Scientist: The target is a bacterial LexA family protein, or possibly one domain of it: MAFGGCVRKMCWPDAYPAATYLVRIRGDSLRDLGILDGDIAVVDRSIEARQGQVVVAVVRGEFTAKVLMFEGGIPVLRAANADYPDIRLQPEEDLEVFGVVTSIVCRGLVAA

The starting binder is a nanobody, numbered sequentially along its chain: QVQLQESGGGLVQAGGSLRLSCAVSGSIPSFKTMDWYRQAPGKQRELVASLSGRGDTNYADSVKGRFTITRDNAKNTVYLQMNSLKPEDTAVYYCHAIAYILRPGSRSADYWGQGTQVTVSS

Predicted starting complex, target first:
Amino acid sequence: MAFGGCVRKMCWPDAYPAATYLVRIRGDSLRDLGILDGDIAVVDRSIEARQGQVVVAVVRGEFTAKVLMFEGGIPVLRAANADYPDIRLQPEEDLEVFGVVTSIVCRGLVAA
Amino acid sequence: QVQLQESGGGLVQAGGSLRLSCAVSGSIPSFKTMDWYRQAPGKQRELVASLSGRGDTNYADSVKGRFTITRDNAKNTVYLQMNSLKPEDTAVYYCHAIAYILRPGSRSADYWGQGTQVTVSS
Repeated sequence: MAFGGCVRKMCWPDAYPAATYLVRIRGDSLRDLGILDGDIAVVDRSIEARQGQVVVAVVRGEFTAKVLMFEGGIPVLRAANADYPDIRLQPEEDLEVFGVVTSIVCRGLVAA
Repeated sequence: QVQLQESGGGLVQAGGSLRLSCAVSGSIPSFKTMDWYRQAPGKQRELVASLSGRGDTNYADSVKGRFTITRDNAKNTVYLQMNSLKPEDTAVYYCHAIAYILRPGSRSADYWGQGTQVTVSS
């Protein structure tokens, strides 16, 4: 599922840089990193993505949040959840990184 | 910044061999493809050989079985081994690369070298 419609900059007194975006997480593909459905990811668009970082990327026209890995110099988008397969690029496919997830804001501070 | 620099061109007799090198320097990205193109006088630039990041190769029909593209990741260098050279292989050979976009807002990462002359005499 794409992150449709929930991208906005967070406004703090100690505000994030201008290239910082708030993205709502949908689904549980990053569950093993403690990133849950409905969490807000703080996304930095000013930095280059590196192996091991959680990224928001566009693949096959769809936004996704995954761990960026490389195999033989080829980007692989890996879930932090064994129920999800790696997203592997075909030779002619593009990967576009939207930004690097630098922190997670939980969707609520109120216990259930 | 990424720069591609070709070397290894020159004059060779028909039936001979040359190996072209394309050295990649600067802030080296993850390349989606690395290719060799050539342009003979009065002709359009044409793809000769292509190497994907996965190692898949593709060759123009006119060079299949004679040319081999390889990569040495430790040296950030792509090679074109050219065997059984023919006068019709005479051209300027260009290294070309396309990188994955890992920095948001980056422009297209399409890189060209300056070219190296290959001349095959009969």

How does it sit on the target?

Colleague: The prediction gives it no reliable placement. All structures and binding effects here are computed rather than measured. Each mutant is built on and compared with the incumbent, the best design so far.

Scientist: Characterise the outcome of giving the binder tyrosine in place of Thr33, arginine in place of Gly53 and arginine in place of Tyr100.

Colleague: Impaired predicted binding. The substitutions span CDR1, CDR2 and CDR3 and add positive charge, but neither design docks convincingly, so contacts cannot explain the loss.

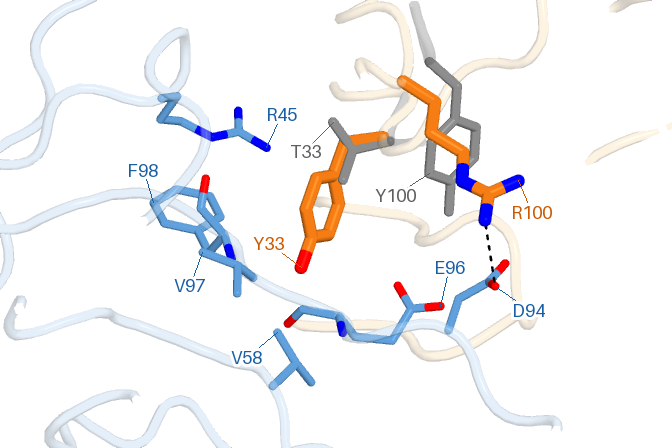
Arginine in place of Tyr100 and tyrosine in place of Thr33 near target Arg45, Asp94 and Glu96, with the old binder laid onto the new pose, old side chains gray, new ones orange and target residues blue. In every panel, a dashed line is a polar contact in that particular model; the text follows the consensus of the predictions, so the two can differ.

Scientist: Does arginine in place of Ser30, with histidine in place of Tyr100, tend to improve or spoil binding?

Colleague: It tends to spoil it in the prediction. CDR1 gains a long, charged side chain and CDR3 a smaller, more polar ring, with the placement still uncertain.

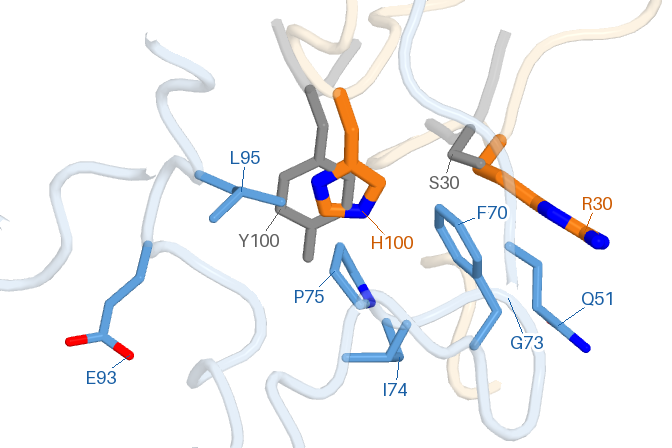
Histidine in place of Tyr100 and arginine in place of Ser30, with target Phe70, Ile74 and Pro75.

Scientist: Does alanine in place of Tyr100, with aspartate in place of Ser108, enhance affinity over the incumbent?

Colleague: No, predicted affinity is diminished. CDR3 loses an aromatic ring and gains a negative charge, and there are no dependable contacts to show which matters.

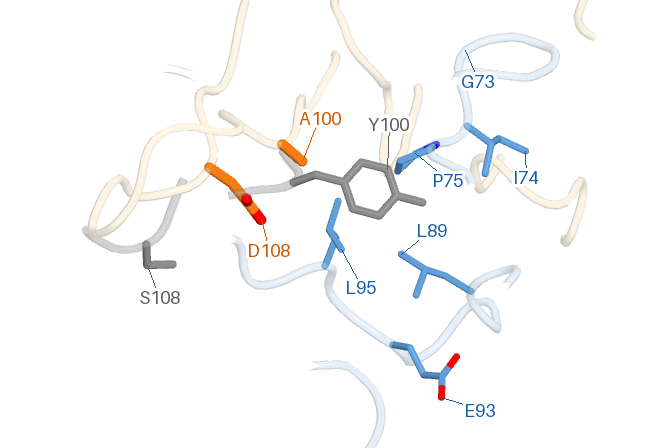
Alanine in place of Tyr100 and aspartate in place of Ser108, with target Pro75, Leu89 and Leu95.

Scientist: What happens to affinity with proline in place of Leu102?

Colleague: Modelled affinity holds steady, and the incumbent stays. Proline restricts the CDR3 backbone, but with neither design settled on the target, this says little about what the position needs.

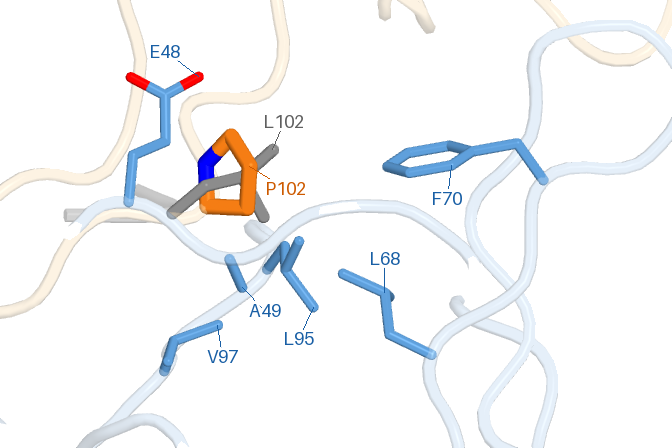
Proline in place of Leu102, with target Ala49, Phe70 and Val97.

Scientist: Is binding enhanced by serine in place of Lys32 and lysine in place of Gly53?

Colleague: No, predicted binding is diminished. A positive charge effectively moves from CDR1 to CDR2, and the binder still finds no definite site.

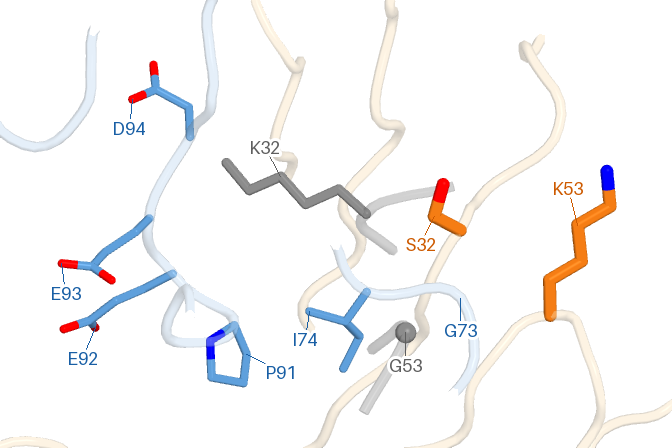
Serine in place of Lys32 and lysine in place of Gly53, with target Pro91, Glu92 and Asp94.

Scientist: Characterise the outcome of asparagine in place of Lys32, arginine in place of Leu102 and threonine in place of Pro104.

Colleague: Impaired binding, as computed. CDR3 trades nonpolar side chains for polar ones and CDR1 loses a charge. The docking remains too uncertain to supply a reason.

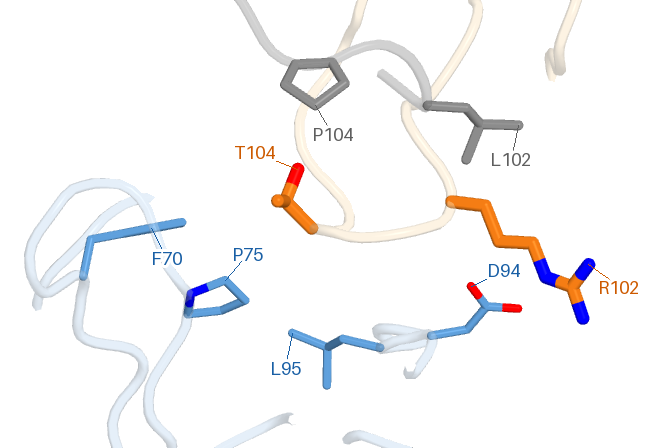
Arginine in place of Leu102 and threonine in place of Pro104, with the old binder laid onto the new pose near target Phe70, Pro75 and Leu95.

Scientist: Does arginine in place of Tyr100, with glycine in place of Arg103, improve or spoil binding?

Colleague: It is predicted to spoil it, again without a trustworthy placement. Every mutant so far that replaces the binder's Tyr100 fares worse, which suggests keeping it, although each carries other changes. The starting design remains the incumbent.

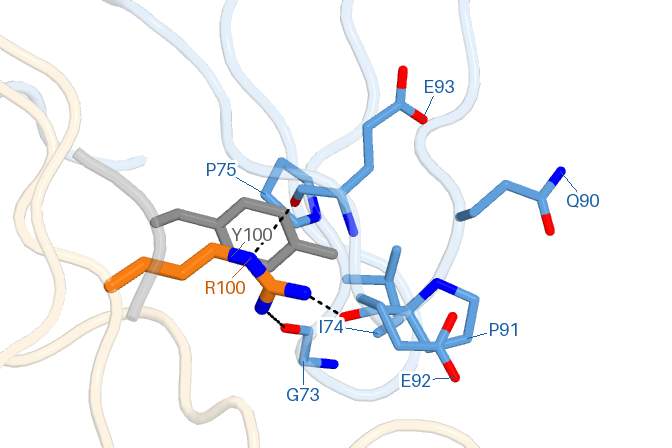
Arginine in place of Tyr100, with target Ile74, Pro75 and Glu93.

Scientist: Does a mutant with tryptophan in place of Gly53, tyrosine in place of Asp56 and phenylalanine in place of Leu102 show enhanced affinity?

Colleague: Yes, predicted affinity is enhanced, and this becomes the incumbent. The binder now has a defined position. In CDR3, Phe102 nestles among the target's Ala49, Leu68, Phe70, Pro75, Leu95 and Val97, and its backbone hydrogen-bonds to that of Ala49. In CDR2, Trp53 rests against target Ile74 and Pro91, and Tyr56 also meets Pro91. Broad aromatic rings plausibly suit these nonpolar surfaces by shielding them from water, but no single substitution can take the credit.

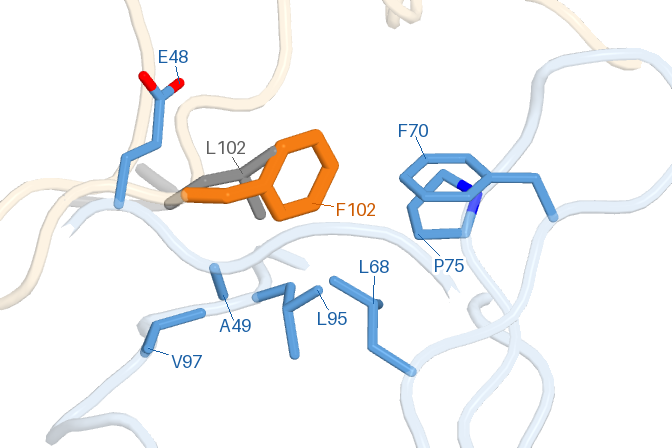
Phenylalanine in place of Leu102, with target Ala49, Leu68, Phe70, Pro75, Leu95 and Val97.

Scientist: What happens to affinity with leucine in place of Arg103?

Colleague: Predicted affinity falls sharply, so arginine stays. This CDR3 residue only grazes the target's Glu48 and Val97, yet with leucine the binder loses its defined position. Attraction between arginine and the acidic Glu48 may matter more than such light contact suggests.

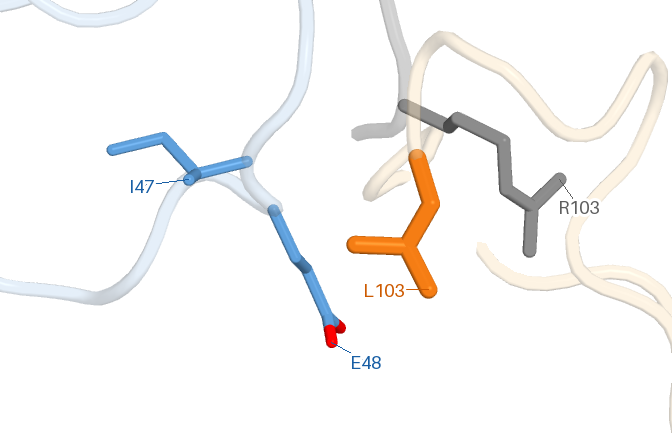
Leucine in place of Arg103, with target Ile47 and Glu48.

Scientist: Is binding enhanced by leucine in place of Phe31?

Colleague: Yes, enhanced in the prediction, and leucine is kept. Either side chain merely brushes target Ile74, but the binder's neighbouring Lys32 now lies against target Glu92. The smaller residue may let CDR1 settle differently, making the benefit indirect.

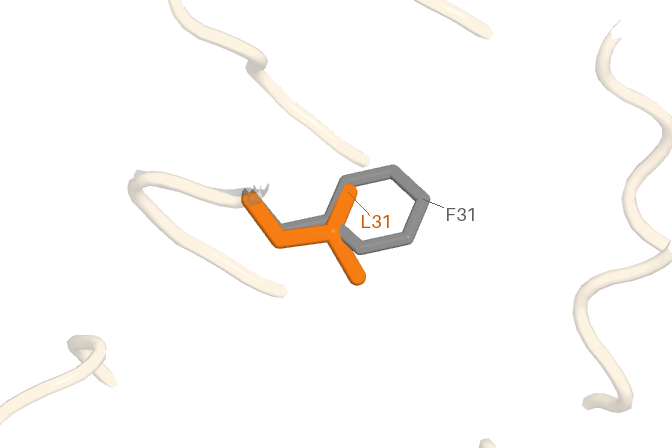
Leucine in place of Phe31, with no target residue close enough to be drawn.

Scientist: Characterise the outcome of lysine in place of Ser52, valine in place of Tyr56 and lysine in place of Arg103.

Colleague: Essentially unchanged predicted binding, so none is kept. Lys52 presses on target Pro91, which serine only skims, and Val56 meets that proline as tyrosine does. The binder's Trp53 also reaches target Leu89 and Gln90, while Lys103 retains the positive charge and faint contact with target Glu48 and Val97. These substitutions may each be tolerated, or their effects may cancel.

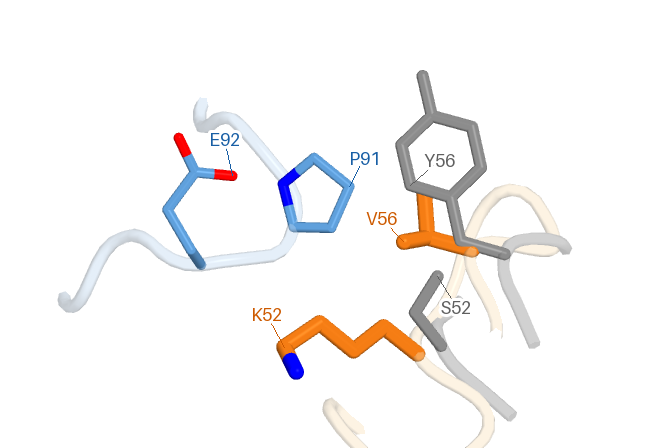
Lysine in place of Ser52 and valine in place of Tyr56, with target Pro91 and Glu92.

Scientist: Does asparagine in place of Ser52 improve or spoil binding?

Colleague: It is expected to improve it, and this mutant becomes the incumbent. Asn52 sits against target Pro91 more fully than serine, although the binder's Tyr56 loses its contact there. The slightly longer side chain may fill the space beside the proline better.

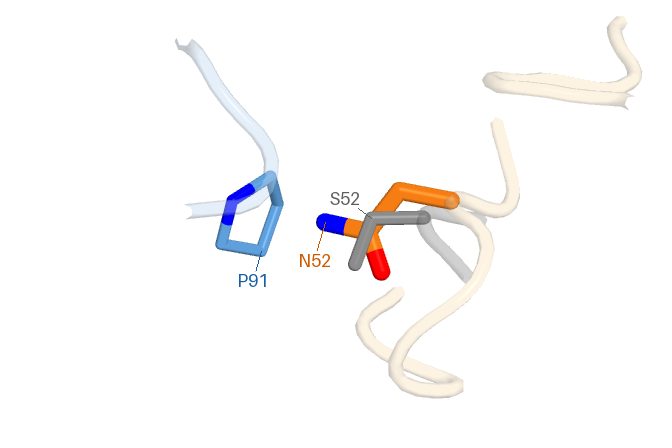
Asparagine in place of Ser52, with target Pro91.

Scientist: Does phenylalanine in place of Arg103 enhance affinity over the incumbent?

Colleague: No, computed affinity is diminished, and the substitution is dropped. The ring lies against target Ser46, Ile47 and Glu48, a fuller contact than arginine makes. As with leucine, though, the positive charge is gone, and nonpolar contact apparently cannot compensate beside a glutamate.

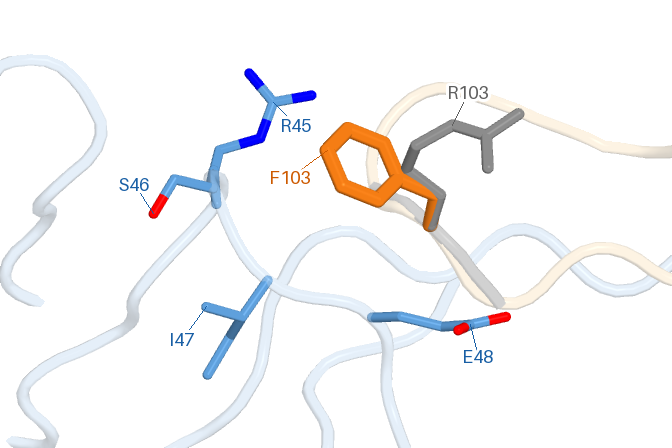
Phenylalanine in place of Arg103, with target Ser46, Ile47 and Glu48.

Scientist: What happens to affinity with methionine in place of Ile101?

Colleague: Predicted affinity holds steady, so the incumbent stands. Isoleucine just brushes target Leu95, and methionine adds only a glancing touch on Val97. This CDR3 side chain seems peripheral to the interface.

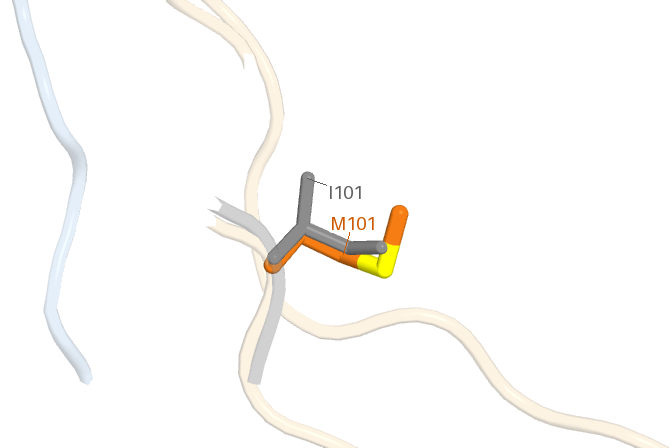
Methionine in place of Ile101, with no target residue near enough to be drawn.

Scientist: Is binding enhanced by threonine in place of Ser30?

Colleague: No, predicted binding is greatly diminished, and serine stays. Both residues hydrogen-bond from CDR1 to the backbone of target Gly73, and threonine also presses against Gly73, Ile74 and Pro75. The contacts alone do not explain the loss, though the extra methyl group might crowd a snug site.

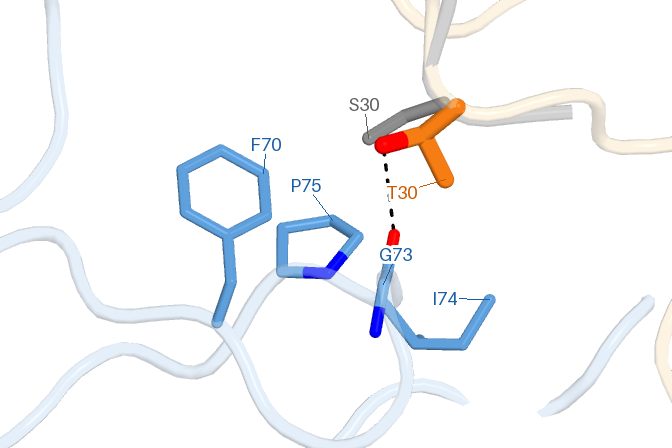
Threonine in place of Ser30, with target Gly73, Ile74 and Pro75.

Scientist: Characterise the outcome of methionine in place of Ile101 together with threonine in place of Ser108.

Colleague: Improved predicted binding, and both are carried forward. Met101 still only skims target Leu95. Thr108 lightly touches target Asp94, whereas serine has no consistent contact, and the binder's Arg103 now forms a salt bridge with target Glu48. Since methionine alone makes little difference, the gain probably depends on threonine, alone or in partnership, perhaps through a shift in CDR3.

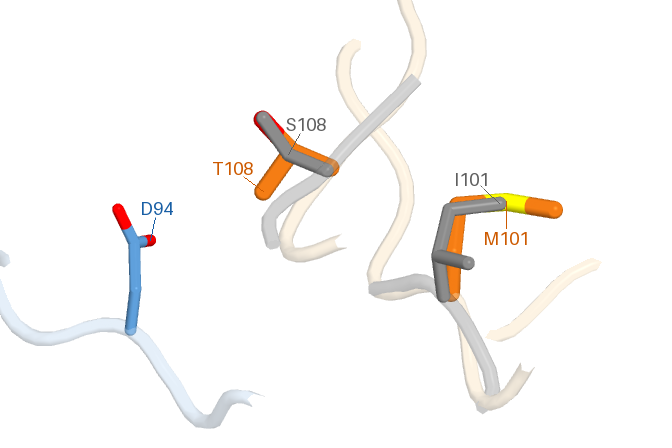
Methionine in place of Ile101 and threonine in place of Ser108, with target Asp94.

Scientist: Do tyrosine in place of Trp53, lysine in place of Arg103 and histidine in place of Arg107 improve or spoil binding?

Colleague: They spoil it badly in the prediction, so the incumbent stays. In the incumbent, Trp53 covers target Ile74 and Pro91, Arg103 pairs with target Glu48, and Arg107 lies along target Asp94 and Glu96. The mutant has no reliable placement at all. A smaller ring and a mostly uncharged histidine could each weaken the fit, and lysine's earlier appearance in a neutral mutant does not clear it here.

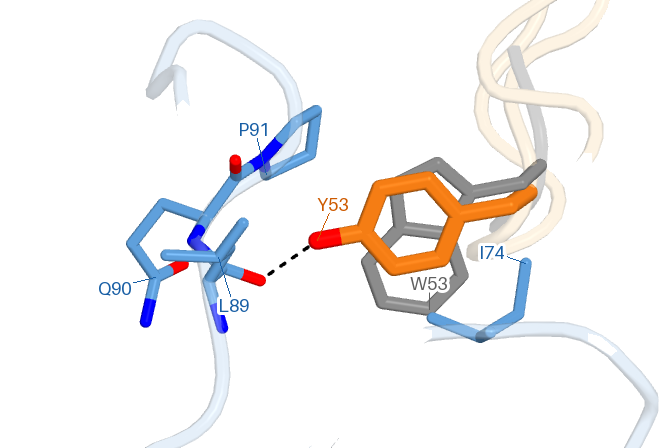
Tyrosine in place of Trp53, with target Ile74, Leu89, Gln90 and Pro91.

Scientist: Which design is best overall?

Colleague: The one carrying Leu31, Asn52, Trp53, Tyr56, Met101, Phe102 and Thr108. It is predicted to bind far better than the start, with a confidently modelled interface: QVQLQESGGGLVQAGGSLRLSCAVSGSIPSLKTMDWYRQAPGKQRELVASLNWRGYTNYADSVKGRFTITRDNAKNTVYLQMNSLKPEDTAVYYCHAIAYMFRPGSRTADYWGQGTQVTVSS

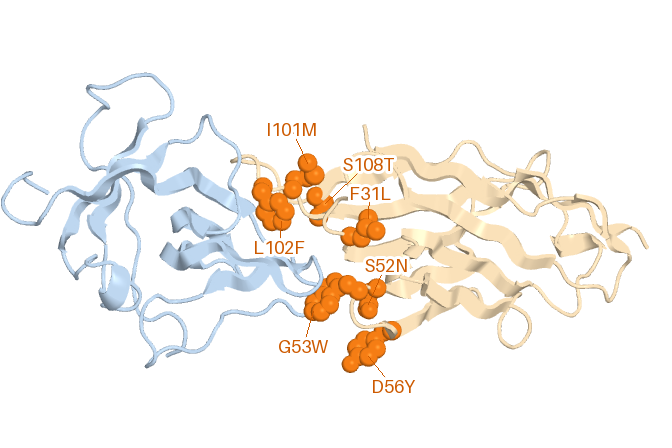
The whole final complex, with the target pale blue, the binder pale orange and side chains that differ from the start as orange spheres.

Scientist: What does this target want from a binder?

Colleague: The predictions favor aromatic side chains on its nonpolar surfaces. The binder's Phe102 sits among target Ala49, Phe70, Pro75, Leu95 and Val97, and Tyr100 lies on target Pro75 and Leu89. Trp53 spans target Ile74 and Pro91, with Asn52, Arg54 and, in the final model, Tyr56 also gathered around that proline.

They favor positive charges beside the target's acidic residues: Arg103 at Glu48, Lys32 against Glu92 and in a salt bridge with Asp94, and Arg107 along Asp94 and Glu96.

Backbone contacts complete the fit, with binder Phe102 hydrogen-bonded to target Ala49, Gly105 to target Val97 and the small Ser30 to target Gly73. The binder's Pro104 rests against target Arg45, Ile47, Phe98 and Gly99. At the margins, the predictions prefer leucine at binder position 31 and threonine at 108 alongside Met101.

They argue against nonpolar replacements for the binder's Arg103, against even the modest enlargement of Ser30 to threonine, and against changing Trp53, Arg103 and Arg107 together. Extra contact is favored only where the side chain's size and charge also appear to suit the site.